Mutating a nanobody against Psb28

The target is the photosystem II reaction center Psb28 protein from Synechococcus sp.

Target sequence: MASIEFSPGIQEVPTQVRVLKSKTGNRGSAIFRFEDLKSDTQNILGMRMIDEEGELTTRNIRAKFLNGEFKALEVTYDMETEAEWDRFLRFMERFSAANQMGMA

Starting nanobody, numbered sequentially along the chain: QVQLVESGGGLVQAGGSLRLSCAASGFTFSIREMGWYRQAPGKQRELVAAIFSRNFIMYADFVKGRFTISRGNAKNTVYLQMNSLSVEDTAVYYCATGKRWTTSVSKMDYWGQGTQVTVSS

Modelled complex:
């Protein structure tokens, strides 16, 4: 089953995923936004995207604050090749089906 | 039996706006990956924007915030709002979808016939 985890065994669902892809190459980034985390934010070191093909990981994580209060975690996953994009989209399709992401 | 029909193209002066529509039929469900692609004469067909779900949207970097993709699931229609158009945006615009999530032109399964967008200076 496809899942996203910051802490082992704690599944998270992003509120938004925005993607920019270059016209002439395969470079681009997916930016995940999480506004309602289940995981303890003090110990987040990376994000794991887990499915039947294995794991995709990133440590490019930034906390966003408004008026000193935590608002969101933003996570960037960079890609440089067509194979990386294909793998990422396979994960996202499985994840969306398993978690009904973006429904409504 | 998947069918995609684009509309909304035309002639517009630089700086102007157009809204493209893609009417889709033949799907067994309303939620599906759909994208807009364009092809200028002598150029290869290229991604403009794709919508996978309401909260998962992709843009090509040349869009630079000028275009917005959206979906009306109840109408099986996908839109592309194009603002701040320039001569470089002149192309035939196609909507497309596939059996699996992809933005690769060569792996895309279904294409519309296209709608011409011409931007004059």

Every structure and outcome here comes from computed predictions of the interface, not from measurements.

What would you expect from methionine in place of the binder's Trp101? This CDR3 tryptophan rests against Met92, Glu93 and Ser96 on a target helix. Expect stronger binding, probably. The methionine keeps the contacts with Met92 and Glu93 and trades Ser96 for Leu89, while the binder's Arg32, Ser53 and Thr103 pick up contacts and a few others lapse. A slimmer, flexible side chain may settle more easily against the helix. This variant becomes the parent sequence, the design on which new mutations are made.

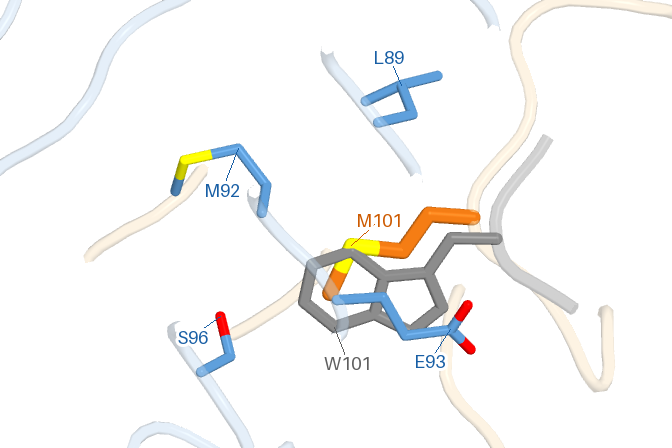
Methionine in place of binder Trp101, with the old side chain gray, the new one orange, and target Leu89, Met92, Glu93 and Ser96 blue. Only one of the repeated predictions is pictured each time, with dashes for its possible hydrogen bonds; the discussion ignores those that don't recur across predictions.

How does predicted affinity change with tyrosine in place of Phe52, a CDR2 residue that only grazes target Leu89 and the loop from Met101 to Met103? It falls, and the parent sequence stays. Tyrosine retains just a faint contact with Met103. Its hydroxyl may be unwelcome in these largely nonpolar surroundings, though such light contacts explain little.

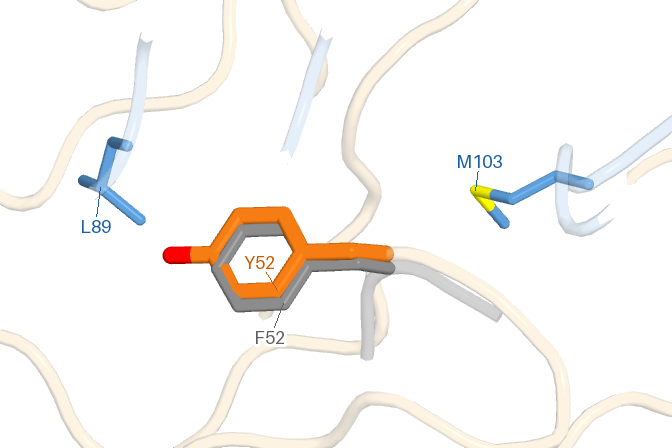
Tyrosine in place of binder Phe52, with target Leu89 and Met103.

What happens if we put aspartate in place of Tyr59, whose backbone hydrogen-bonds CDR2 to Val19 and Lys21 on a target strand? Modelled binding gets weaker, so tyrosine stays. Aspartate keeps the backbone bonds and even adds a salt bridge to target Arg18, while the binder's Arg32 loses its contact with target Glu93. The local contacts do not explain the decline, but a new salt bridge is evidently no guarantee of a gain.

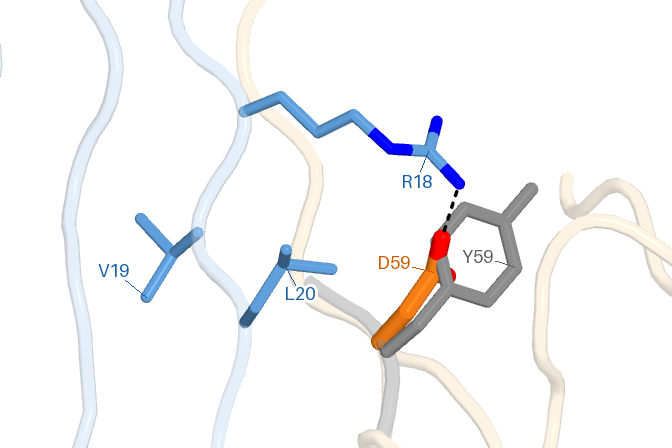
Aspartate in place of binder Tyr59, with target Arg18, Val19 and Leu20.

How is binding changed by isoleucine in place of Phe56 together with proline in place of Thr103? The CDR2 phenylalanine lies against target Val17, Val19 and Met92, and the CDR3 threonine against Lys21 and Trp85. The pair erodes predicted binding and is dropped. Ile56 exchanges Val19 for the target's Met101, Pro103 misses Trp85, and the binder's Met101 comes away from target Leu89. Poorer hydrophobic packing is a plausible cause, but this step cannot assign it to either mutation.

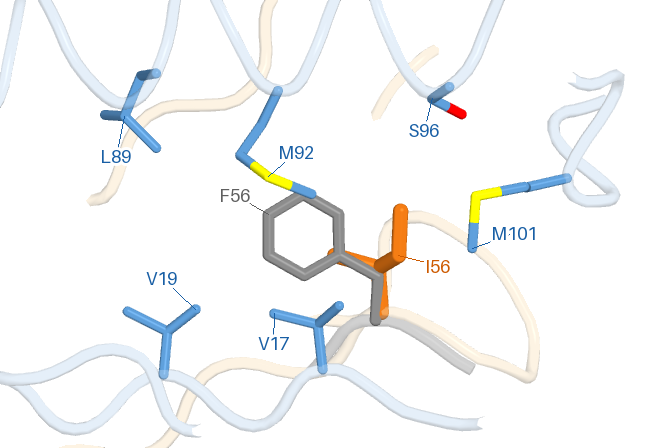
Isoleucine in place of binder Phe56, with target Val17, Val19, Leu89, Met92, Ser96 and Met101.

How does a variant with leucine in place of Phe52 fare, given the ring's light contact with target Leu89 and the nearby loop? It fares far worse in the prediction and is set aside. Leucine still brushes target Leu89 and Met103, and the binder's Ile51 now meets Met103. The contacts do not account for so large a loss; perhaps the ring supports the shape of CDR2.

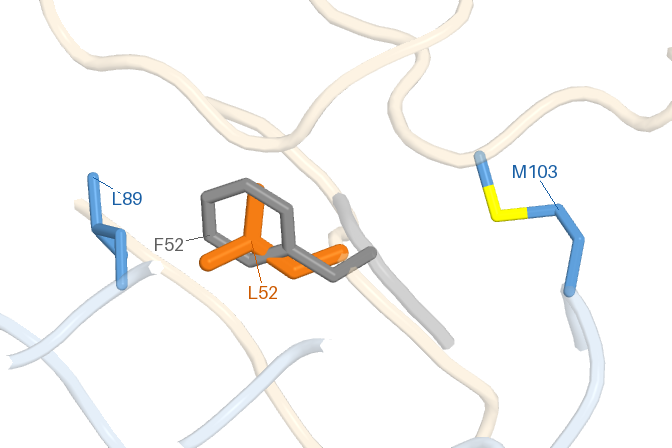
Leucine in place of binder Phe52, with target Leu89 and Met103.

What does leucine in place of Tyr59 do to complex formation? The tyrosine holds target Val19 and Lys21 through its backbone. Complex formation is predicted to be favoured, and this becomes the parent sequence. Leucine preserves the strand pairing and adds packing against target Leu20. Elsewhere, binder Arg100 settles against target Glu93, and binder Phe56 loses target Val19. The meeting of two leucines may help in this setting, although the shifts elsewhere could also matter.

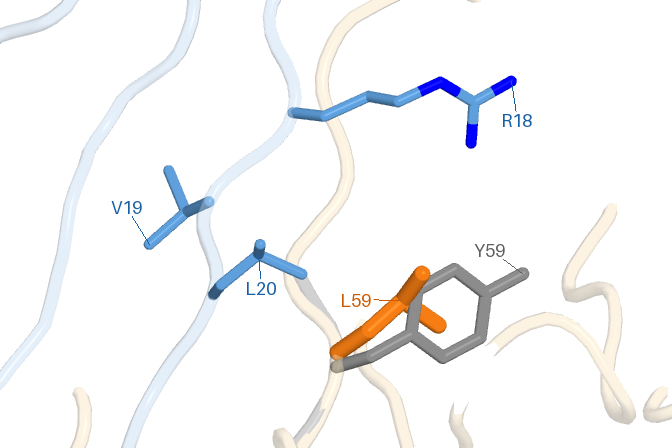
Leucine in place of binder Tyr59, with target Arg18, Val19 and Leu20.

What would you expect from leucine in place of Phe52 plus lysine in place of Arg54? In the parent sequence, Phe52 just skims target Leu89, and its CDR2 neighbour Arg54 has no lasting target contact. Expect much weaker binding. Leu52 and Lys54 touch about as little as their predecessors, and binder Arg100 loses its packing against target Glu93. Leu52 was already costly alone, which makes it the likelier cause, while the lysine's effect is unknown. Neither is kept.

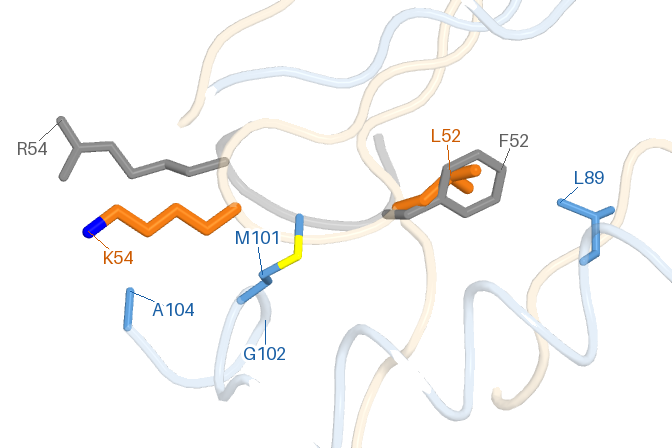
Lysine in place of binder Arg54 and leucine in place of Phe52, with target Leu89, Met101, Gly102 and Ala104.

How does predicted affinity respond to lysine in place of Arg32, a CDR1 residue that leans on target Glu93? It holds steady, and the parent sequence is retained. Lysine makes the same contact, suggesting that either long, positively charged side chain can sit beside this glutamate.

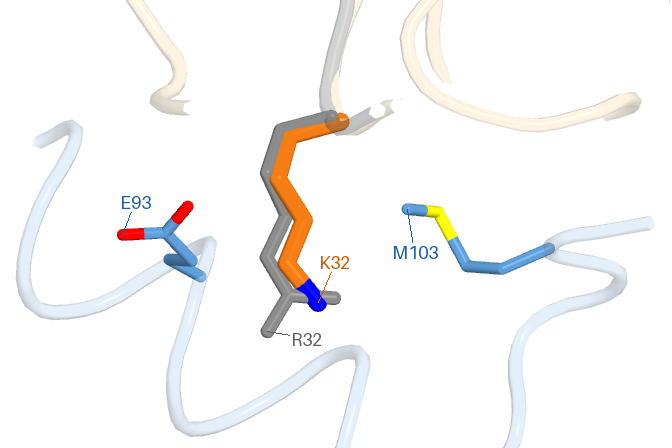
Lysine in place of binder Arg32, with target Glu93 and Met103.

What happens if we go with aspartate in place of the binder's Arg54, which has no consistent partner on the target? Predicted binding gets much weaker, and arginine stays. The variant has no reliably modelled binding arrangement, so there are no new contacts to read. A short, negative side chain might disturb the CDR2 turn or its electrostatics, but that is conjecture.

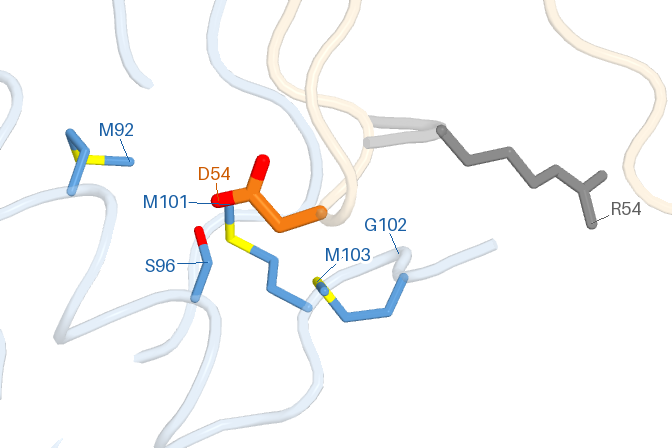
Aspartate in place of binder Arg54, laid onto the parent's pose, with target Met92, Ser96, Met101, Gly102 and Met103.

How does binding change with alanine in place of Phe56 and tyrosine in place of Leu59? Phe56 sits against target Val17 and Met92, while Leu59 pairs with the target strand and touches Leu20. The combination sharply erodes predicted binding and is discarded. No dependable structure of the complex emerges. Earlier designs docked with Tyr59, so removing the large hydrophobic ring at 56 is a reasonable suspect, though alanine is not tested alone.

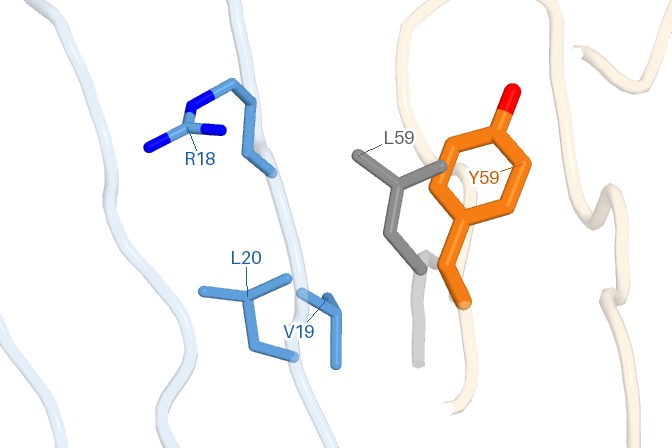
Tyrosine in place of binder Leu59, with target Arg18, Val19 and Leu20.

How does the binder fare with lysine in place of Arg32 and proline in place of Thr103? The arginine contacts target Glu93, and the threonine contacts Lys21 and Trp85. It is predicted to fare better, and both mutations enter the parent sequence. Lys32 has no persistent contact, whereas Pro103 keeps both of the threonine's partners and adds target Leu89. The binder's Met58 also reaches Trp85, and its Ser53 nestles against target Met101. Since Lys32 alone changed little, proline's nonpolar ring probably supplies the gain, at least in this combination; it brought no net benefit alongside Ile56.

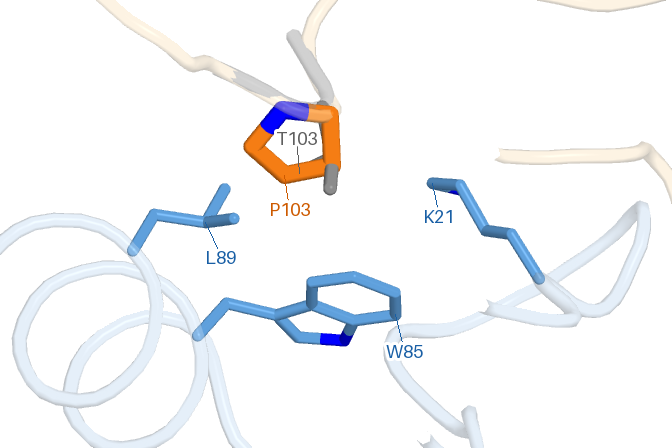
Proline in place of binder Thr103, with target Lys21, Trp85 and Leu89.

In this new parent sequence, what does leucine in place of Phe52 do to complex formation? The ring lightly touches target Leu89 and the loop from Met101 to Met103. Complex formation is predicted to be disfavoured, so phenylalanine remains. Leucine grazes Leu89 and Met103, and binder Ser53 and Arg54 gain hydrogen bonds. However, binder Pro103 loses Leu89, and binder Arg38 approaches the like-charged target Lys23. These scattered shifts fit the idea that Phe52 helps position the binding surface.

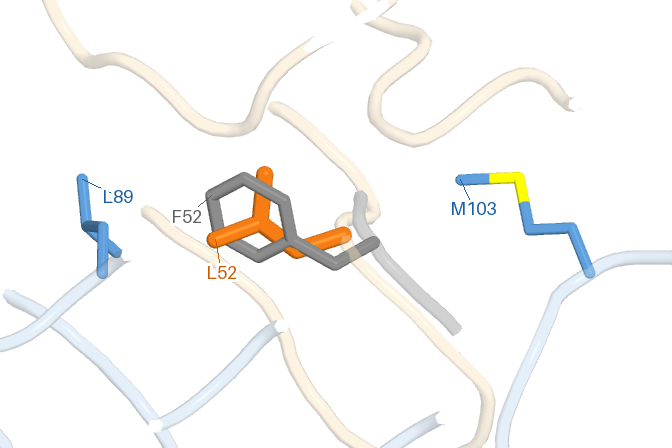
Leucine in place of binder Phe52, beside target Leu89 and Met103.

What would you expect from valine in place of Met58, which reaches from CDR2 to target Val19 and Trp85? Weaker binding is expected, and methionine is kept. Valine touches Val19 but no longer Trp85. The binder's Leu47 and Pro103 also lose target Lys21, and its Met101 loses target Leu89. Valine is probably too short to span the target's strand and helix.

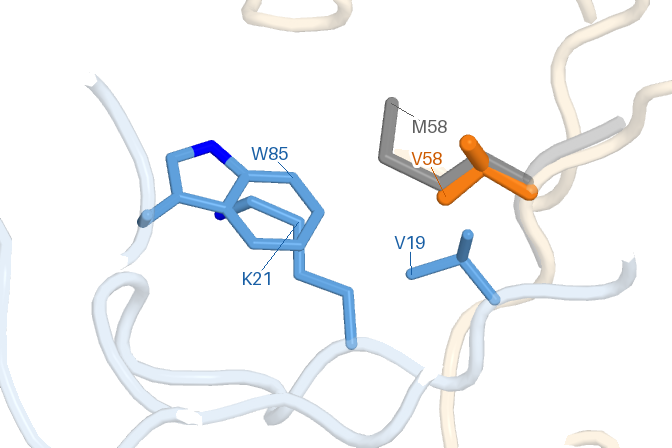
Valine in place of binder Met58, with target Val19, Lys21 and Trp85.

How does predicted affinity change with aspartate in place of Leu59, which bonds to the backbone of target Val19 and Lys21 and rests on Leu20? It stays about level, and the parent sequence stands. Aspartate keeps the backbone bonds and gives up Leu20, which the binder's Asp61 now contacts, possibly compensating. Aspartate did worse than tyrosine in an earlier step, so preferences at 59 seem to depend on the rest of the binder.

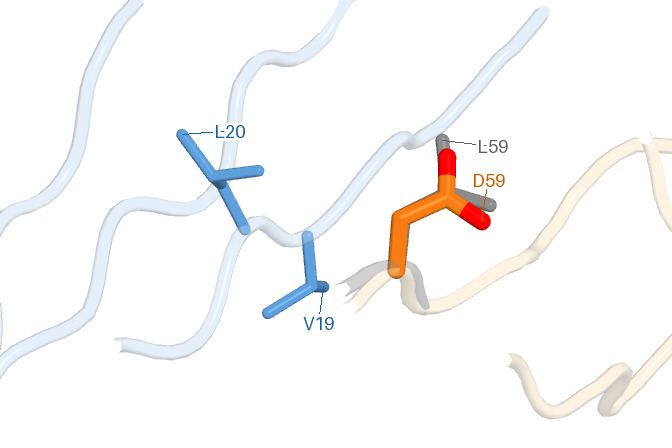
Aspartate in place of binder Leu59, with target Val19 and Leu20.

What happens with glutamine in place of Leu59 and phenylalanine in place of Thr102? Leu59 pairs with the target strand and touches Leu20, while Thr102 in CDR3 scarcely reaches target Leu89. Computed binding gets far weaker, and neither mutation is carried forward. Glutamine keeps the leucine's contacts and Phe102 presses against Leu89, but the binder's Met101 loses that same residue, and its Leu47 and Ser53 lose packing too. The bulky ring may crowd its neighbours, though the two mutations cannot be separated here.

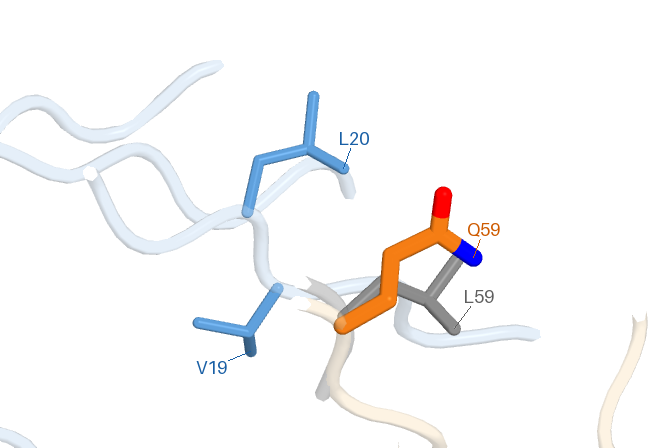
Glutamine in place of binder Leu59, with target Val19 and Leu20.

What do leucine in place of Phe52 and tyrosine in place of Leu59 do to complex formation? Phe52 brushes target Leu89 and the nearby loop, and Leu59 lies along target Val19, Leu20 and Lys21. Complex formation is predicted to be strongly disfavoured, and the parent sequence is unchanged. The binder cannot be placed with confidence, so contacts offer no explanation. Each incoming residue was the poorer choice in earlier single comparisons, and their costs may combine.

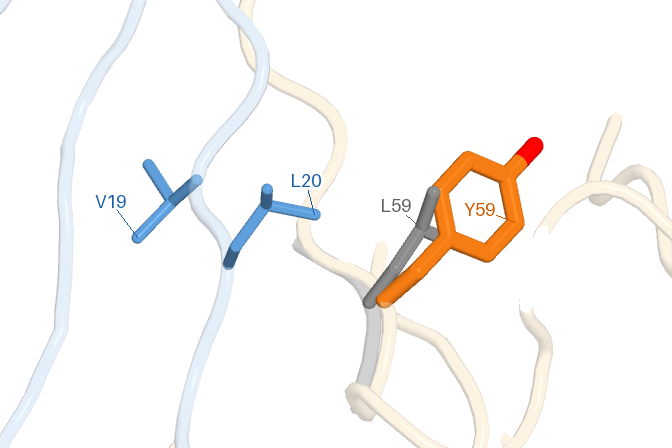
Tyrosine in place of binder Leu59, laid onto the parent's pose, with target Val19 and Leu20.

The best design overall has lysine in place of Arg32, leucine in place of Tyr59, methionine in place of Trp101 and proline in place of Thr103. Its modelled interface is confident, and it is predicted to bind far better than the starting nanobody.

Final sequence: QVQLVESGGGLVQAGGSLRLSCAASGFTFSIKEMGWYRQAPGKQRELVAAIFSRNFIMLADFVKGRFTISRGNAKNTVYLQMNSLSVEDTAVYYCATGKRMTPSVSKMDYWGQGTQVTVSS

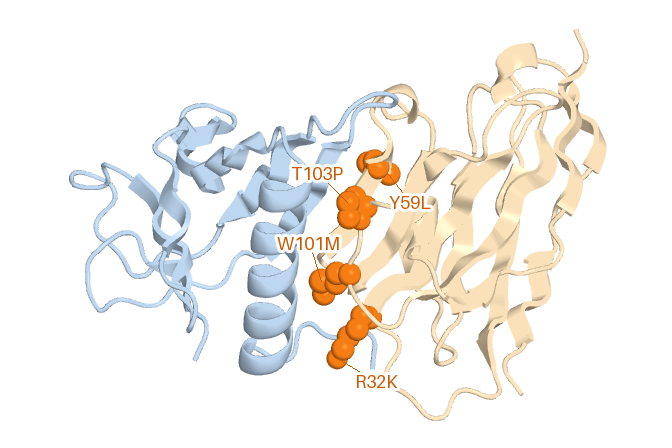
The whole final complex, with the target pale blue, the binder pale orange and the side chains that differ from the start as orange spheres.

The predictions favour a binder that pairs with Psb28's strand and covers the adjacent helix. Binder positions 55, 57, 59 and 61 form backbone hydrogen bonds with target Val17, Val19 and Lys21. Leucine suits position 59, although aspartate does about as well in the final background. Hydrophobic side chains with enough reach join strand to helix: binder Phe56 on target Val17 and Met92, and binder Met58 on target Val19 and Trp85. In CDR3, a flexible methionine at 101 and a compact proline at 103, the latter tested favourably alongside Lys32, cover the helix around target Leu89. Complementary charges complete the modelled interface, with binder Arg100 meeting target Glu93, Lys107 meeting Glu82 and Asp86, and Glu46 meeting Lys23.

The predictions also favour keeping the binder's Phe52 and Arg54, however little they touch the target. They argue against leucine or tyrosine at 52, aspartate at 54 and a short valine at 58. Smaller residues at 56 and a bulky ring at 102 also look best avoided, though that evidence comes only from paired mutations.